Target, a nitroreductase domain-containing protein: MDVQDAVTSRYTCRAFLDTPVSIDTVRDILTTASRAPSGGNVQPWHVYTLAGEDLKALKAKVVPRAIETPRGEGAEYQVYPAELKQPYHGRRFEVGELLYRSINVPREDKASRFKQFARNAEFFGAPVAMFVTTDRQMGPPQWSDLGMFIQNVLLLARKHGLHTCAQEYWTNWHKTVGTFLDLPAEQILFCGIALGYEDTSAPINSWRAPRVPVSEFATFRGF

Starting minibinder: GYTMQELYDMLEIAIDNGDADEAYKLLNKIEKAYAKDPTPENEKILDGAMIIKSIFFPEGVVV

Structure prediction before any mutation:
């Protein structure tokens, strides 16, 4: 699979088969993903991988509480700025509507929408989960470096015929996850990544997030 | 001003109408109102509003 095919075929998968993914595949993805650039070669990423009985044990601690407590333990960092302005909050609303339309859940059926949202806590059925952390001293440039590493993981999964879902959701469970992983106090949990084979039969996987045209975000001078 | 229950009722109308701007403004008002008066009754209203936020202004998944 070439780079363009990996980039254009990658989407946020929300239903996975339970087909196992080997540790050798996960190790290969992480090894190659570590070629991501970082400022000063700081490499600010830490990765914790779970599969099998360990992943099942983590989900057992979160899933019942995720249904009963929509806010979780409180996010450890702000995923979005307060009072996010247009066009950004409108794009969030649009993506939500596309997602739930794909499974025929109308706006008035809030219970069914929340049932789908709560699948975040199950990693959408994926057999492998990864948690990405960084040291608390890191600032905005190092958080950008995490993003470059994470994107490499997502693209390399496609090379292996796998799909992913990157989940900032897990900041809402940072106490439970931190205790489960015996996470050093100086590390902050940034996100989870669900990894597995896509369920092509699931309607939730039938849609793609739109992108605005290049003319809306790029300016060209001197050409 | 409006009570938290009144803000929540307005939020549901804005959501049903697909009015993303009004819905987002009402969510912000509900969160601020709770911060000023965090009673158990208001916490239940906040919880309902946060469910609405999580499904209409999705967070936690990178797309």

All structures and outcomes here are computed rather than measured.

In round 1, what happens on changing the binder's loop residue glycine 18 to glutamine?

Result: Computed binding goes down, and the starting design remains the running best. Gly18 only grazes the target's Phe93 and Arg107, whereas glutamine rests against Arg107. However, binder Ile15 and Asp16 lose their backbone hydrogen bonds to that arginine, and the salt bridge to target Lys110 passes from Asp16 to binder Glu12. Glycine's flexibility may help position the preceding helix.

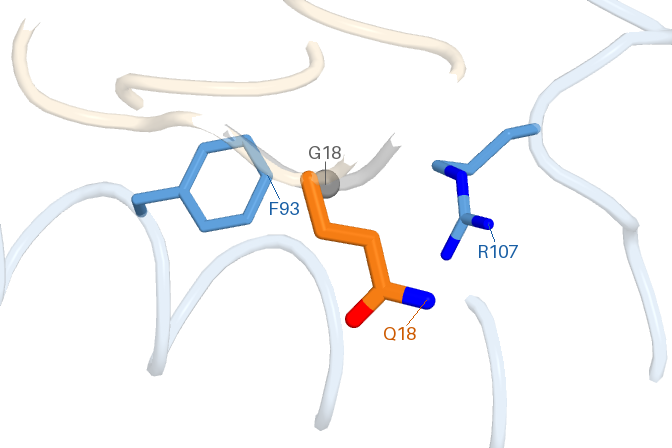
Glycine 18 to glutamine, with the old side chain gray, the new one orange, and target Phe93 and Arg107 blue. Only one of the repeated predictions is pictured each time, with dashes for its possible hydrogen bonds; the discussion ignores those that don't recur across predictions.

What does round 2's mutation, isoleucine 55 to glutamate in the binder's third helix, do?

Result: It scores far below the running best and is dropped. Isoleucine lies against the target's Tyr100, Lys110, Arg113 and Phe114. With glutamate, the binder cannot be placed reliably. Despite the nearby positive charges, this patch probably offers a greasy surface of rings and side-chain stems, where burying a carboxylate is costly.

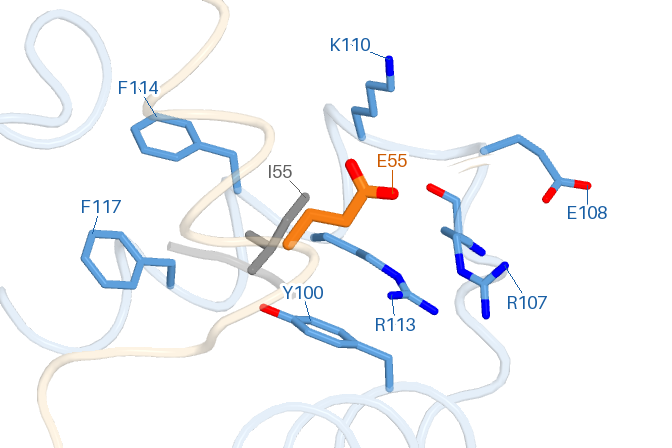
Isoleucine 55 to glutamate, with target Tyr100, Lys110, Arg113 and Phe114.

How does valine 63 to aspartate, at the tip of the binder's tail, fare in round 3?

Result: It is predicted to boost binding and joins the running best. Valine touches the target's Thr12, Val95 and Ala209. Aspartate trades that packing for a salt bridge to target Arg14 and keeps the backbone hydrogen bond to Arg211. A negative charge seems well suited to a site with two arginines.

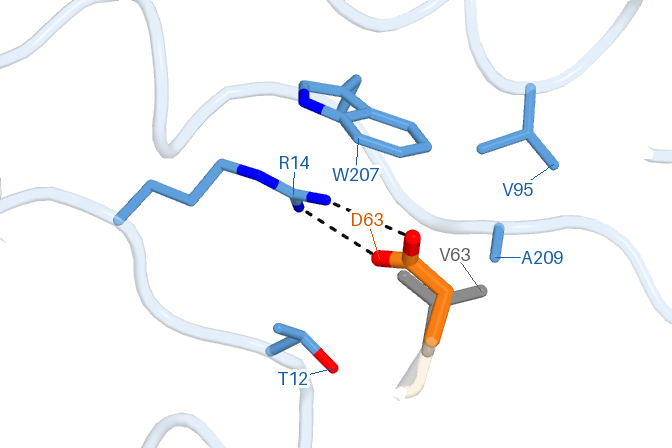
Valine 63 to aspartate, with target Thr12, Arg14 and Val95.

What if round 4 changes alanine 20 to lysine in the binder's second helix and phenylalanine 56 to leucine in its third?

Result: Computed binding goes down sharply, so neither is kept. Lys20 touches target Phe93, as alanine does. Leu56 also reaches Phe93 but loses the ring's contacts with target Arg107, Lys110 and Arg113, while binder Lys53 ends up near the like-charged target Arg92. Lost packing is a plausible cause, though this round cannot separate the mutations.

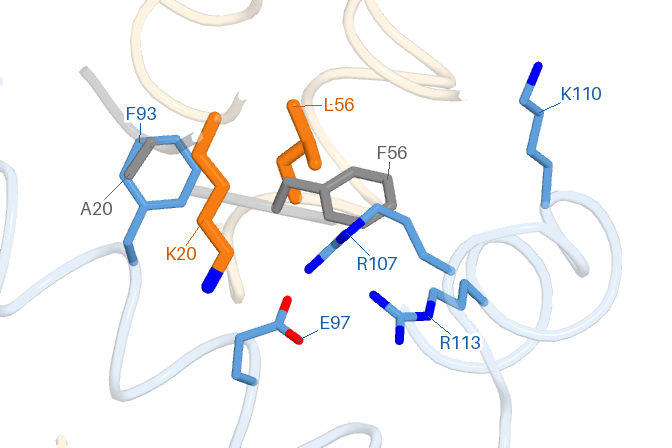
Phenylalanine 56 to leucine and alanine 20 to lysine, with target Phe93, Arg107 and Lys110.

In round 5, what comes of changing the binder's isoleucine 55 to valine?

Result: Computed binding holds about level, and isoleucine stays. Valine, one carbon smaller, lets go of target Lys110 but still meets Tyr100, Arg113 and Phe114. A branched hydrophobic side chain of either size appears sufficient.

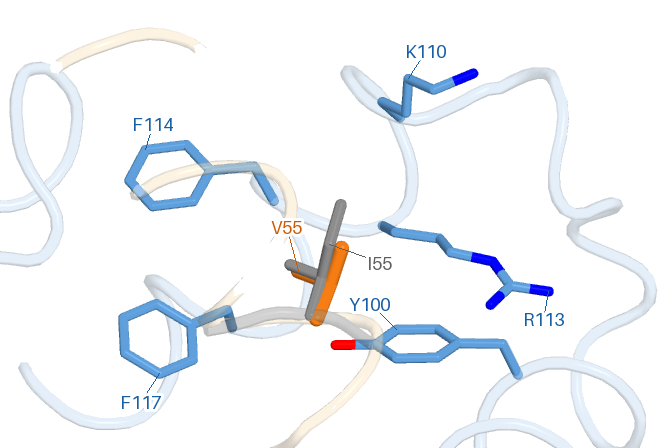
Isoleucine 55 to valine, with target Tyr100, Lys110, Arg113 and Phe114.

How does the binder respond in round 6 to tyrosine 24 to isoleucine in its second helix and isoleucine 51 to proline in its third?

Result: The pair is predicted to diminish binding greatly and is discarded. Tyr24 lies against the target's Glu83, Leu84 and His89 and hydrogen-bonds to the Leu84 backbone; isoleucine retains only His89. Binder Asp21 also loses its hydrogen bonds to target Gln86 and His89. Pro51 preserves the contacts with target Pro70 and Phe114, but proline lacks a backbone amide hydrogen and may distort the helix. Either mutation could be responsible.

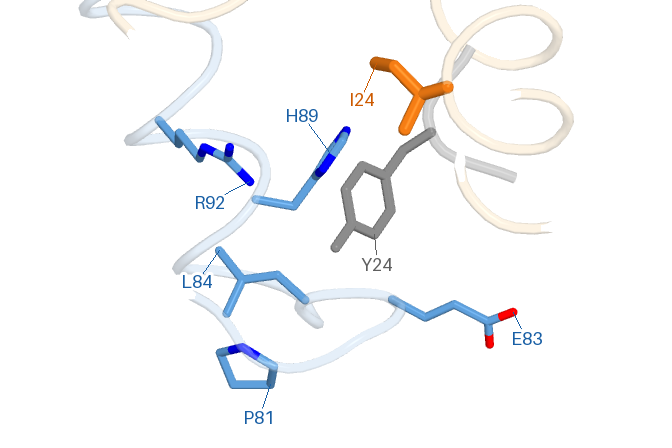
Tyrosine 24 to isoleucine, with target Glu83, Leu84 and His89.

What follows in round 7 from alanine 20 to proline and, in the binder's third helix, methionine 50 to phenylalanine?

Result: The design scores about even with the running best, which stands. Pro20 keeps alanine's contact with target Phe93, and is perhaps tolerated because it sits near the start of a helix. Phe50 adds target Pro70 and Phe117 to methionine's contact with Arg71, yet the wider footprint brings no clear net gain.

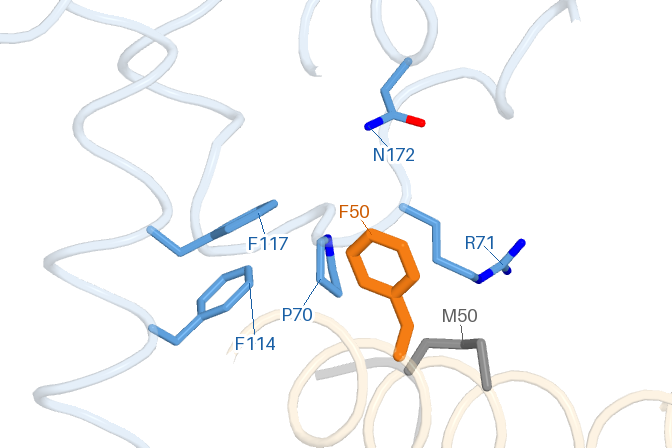
Methionine 50 to phenylalanine, with target Pro70, Arg71 and Phe117.

Round 8 changes serine 54 to arginine in the binder's third helix: with what effect?

Result: Predicted binding is essentially unchanged, and serine remains. Both residues touch target Phe117, and arginine also reaches Arg71 and hydrogen-bonds to the Pro70 backbone. The cost of fixing a long, positive side chain beside another arginine may cancel those additions.

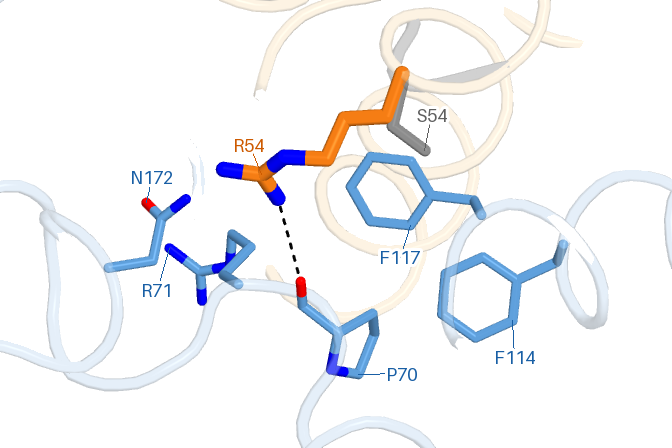
Serine 54 to arginine, with target Pro70, Arg71 and Phe117.

With Asp63 now in the binder, what does isoleucine 55 to glutamate do in round 9?

Result: It again scores far below the running best and is rejected. Isoleucine's packing against target Tyr100, Lys110, Arg113 and Phe114 gives way to a complex too uncertain to interpret, reinforcing the inference that this site prefers a nonpolar partner.

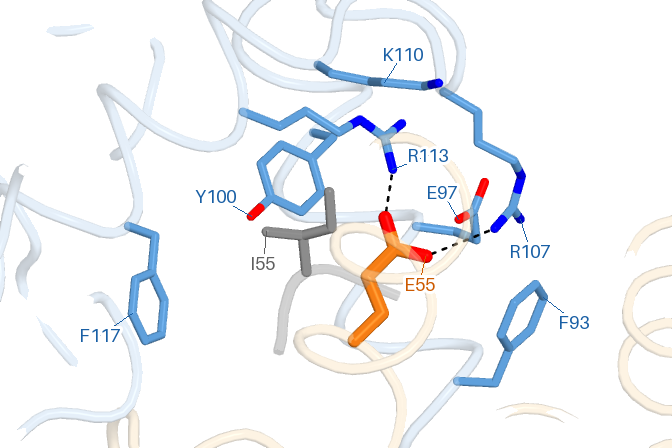
Isoleucine 55 to glutamate, with target Tyr100, Lys110 and Arg113.

In round 10, what happens with lysine 32 to glutamate in the binder's second helix and aspartate 63 to serine in its tail?

Result: Computed binding goes down steeply, and neither is carried forward. Lys32 forms a salt bridge with target Glu83, whereas the like-charged glutamate finds no stable partner, and binder Asn28 also loses touch with Glu83. Ser63 keeps the backbone bond to target Arg211 but replaces the Arg14 salt bridge with a hydrogen bond. Losing these charge pairs probably explains the fall, in unknown shares.

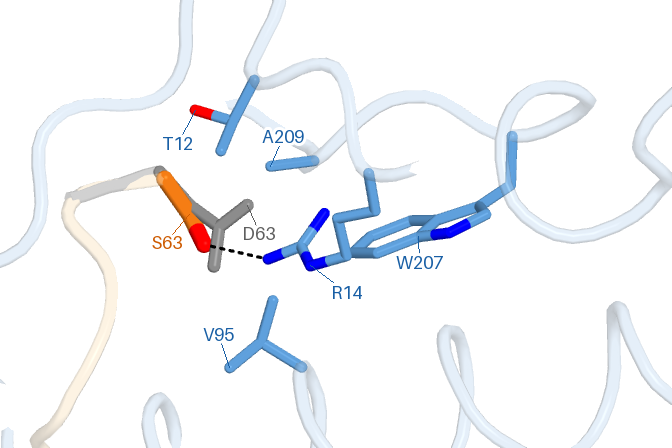
Aspartate 63 to serine, with target Thr12, Arg14 and Val95.

What does round 11 yield with isoleucine 55 to tryptophan and, in the binder's tail, proline 58 to tyrosine?

Result: The combination is predicted to diminish binding markedly and is set aside. Tryptophan meets the same target residues as isoleucine. Tyr58 keeps proline's contact with target Gly96, adds Leu99 and hydrogen-bonds to Arg14, but gives up the backbone bond to Arg92. Binder Ile52 and Phe56 both come away from target Lys110, suggesting that one or both bulky rings disturb the fit.

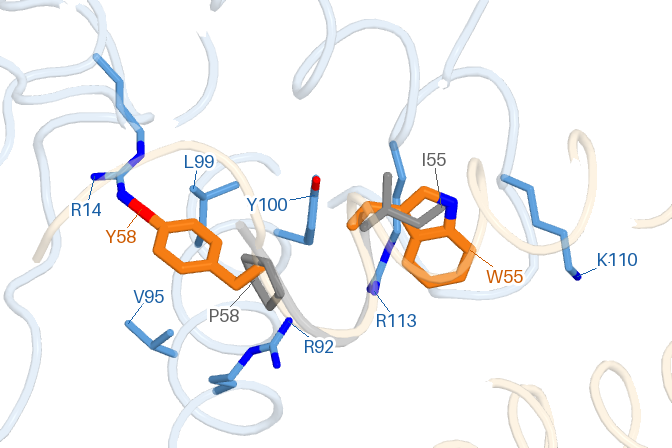
Isoleucine 55 to tryptophan and proline 58 to tyrosine, with target Arg14, Arg92, Leu99 and Lys110.

What does the binder's phenylalanine 56 to leucine do alone, in round 12?

Result: It scores far below the running best, so phenylalanine stays. The ring spans target Phe93, Arg107, Lys110 and Arg113, while leucine here reaches only Arg107. Binder Phe57 also loses its backbone hydrogen bond to target Arg92. A broad aromatic face seems important, and its removal could suffice to explain round 4.

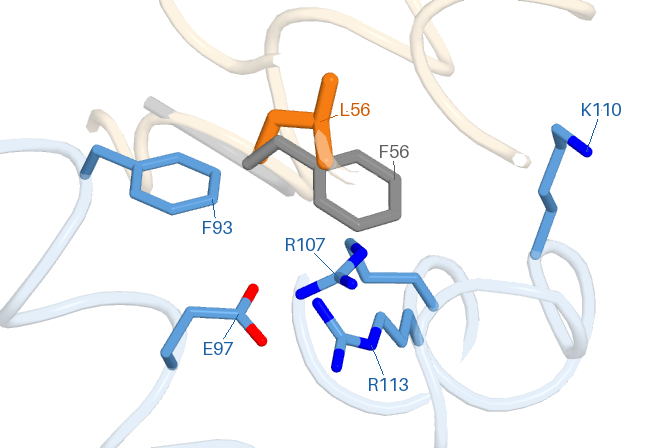
Phenylalanine 56 to leucine, with target Phe93, Arg107, Lys110 and Arg113.

How do phenylalanine 56 to tyrosine and, in the binder's tail, glutamate 59 to tyrosine fare in round 13?

Result: Computed binding goes up, and both enter the running best. Tyr56 preserves the ring's packing and adds a hydrogen bond to the backbone of target Arg107. Where Glu59 touches target Tyr80, Tyr59 also reaches Phe117 and Asn172, hydrogen-bonding to the latter. Each tyrosine combines aromatic packing with a polar bond, so either could drive the gain, which comes despite a lost salt bridge between binder Glu43 and target Arg71.

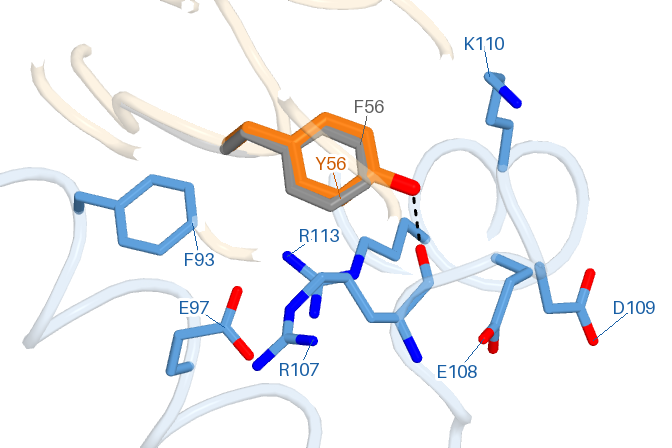
Phenylalanine 56 to tyrosine, with target Phe93, Arg107, Lys110 and Arg113.

What if round 14 combines asparagine 28 to phenylalanine, in the binder's second helix, with tyrosine 56 to phenylalanine?

Result: This design scores below the running best and is not kept. Phe28 adds target Ala82 to asparagine's contact with Glu83, but binder Lys32 loses its salt bridge there. Phe56 packs as tyrosine does, without the hydrogen bond to target Arg107. That fits a useful role for the hydroxyl, although the mutation at 28 may also contribute.

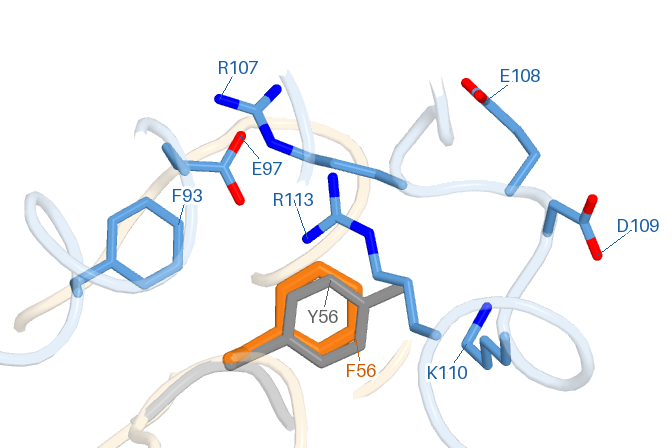
Tyrosine 56 to phenylalanine, with target Phe93, Arg107, Lys110 and Arg113.

In round 15, what comes of proline 58 to asparagine and valine 62 to phenylalanine, both in the binder's tail?

Result: Together they are predicted to boost binding, giving a new running best. Asn58 exchanges proline's contacts with target Arg92 and Gly96 for a hydrogen bond to Arg14 and packing against Val95. Phe62 keeps valine's backbone bonds to target Thr12 and Ala166 and its packing with Ala166 and Glu168, while extending to Phe190 and Cys191. The ring may fill hydrophobic space that valine leaves empty, but the credit cannot be divided.

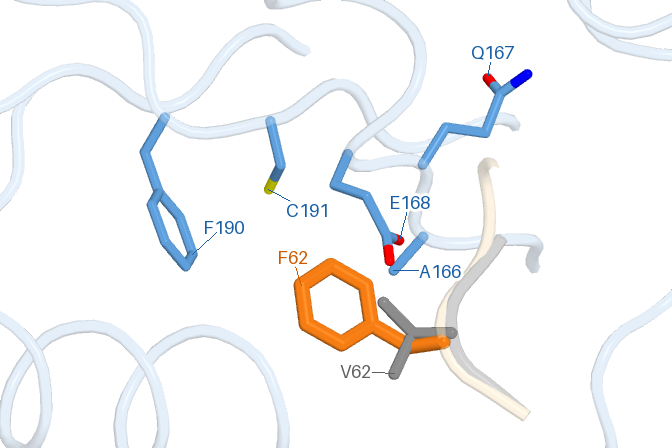
Valine 62 to phenylalanine, with target Ala166, Phe190 and Cys191.

How does round 16 turn out, changing the binder's asparagine 58 to leucine and phenylalanine 62 to valine?

Result: Computed binding goes down a long way, and the running best stands. Leu58, whose side chain cannot hydrogen-bond, leaves target Arg14 and Val95 for Tyr80. Val62 retains the backbone bonds but falls short of target Phe190 and Cys191. Both losses plausibly matter, and neither is tested alone.

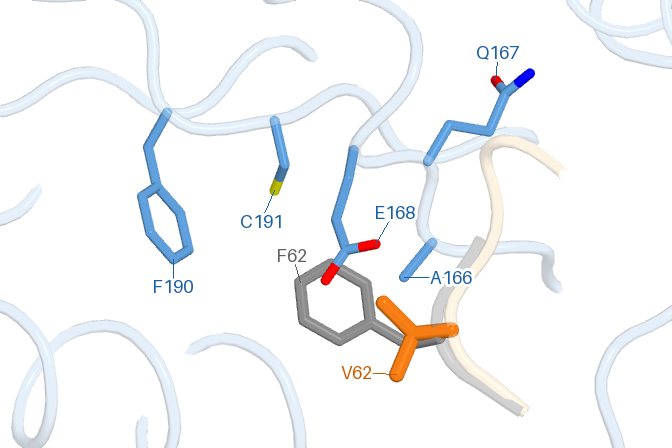
Phenylalanine 62 to valine, with target Ala166, Phe190 and Cys191.

The best design overall comes from round 15 and carries Tyr56, Asn58, Tyr59, Phe62 and Asp63. It scores far above the start, and its interface is predicted with confidence.

Its sequence: GYTMQELYDMLEIAIDNGDADEAYKLLNKIEKAYAKDPTPENEKILDGAMIIKSIYFNYGVFD

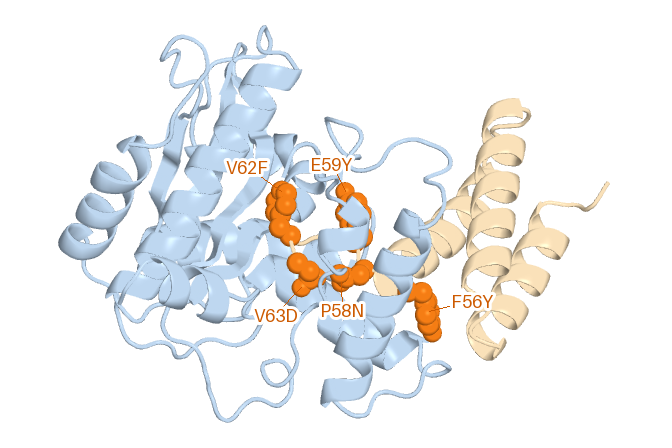
The final complex, with the target pale blue, the binder pale orange, and side chains that differ from the start as orange spheres.

What does this target want from a binder?

In the third helix, the predictions favor a compact, branched hydrophobic residue at 55 and an aromatic ring at 56, possibly best as tyrosine, against the target surface around Arg107, Lys110 and Arg113. In the tail, they favor backbone hydrogen bonds from positions 60 to 63 and aspartate at 63 facing target Arg14. Paired mutations also support a small polar residue at 58 and aromatic rings at 59 and 62, reaching toward target Tyr80 and Phe190 respectively, as well as keeping binder Tyr24 and Lys32 beside target Glu83.

The predictions argue most clearly against glutamate at 55 and leucine at 56, and less strongly against glutamine at 18. Proline at 51, tryptophan at 55 and tyrosine or leucine at 58 are suspect, though each appears only alongside another mutation. Larger side chains at 50 and 54 add contacts without an evident gain in computed binding.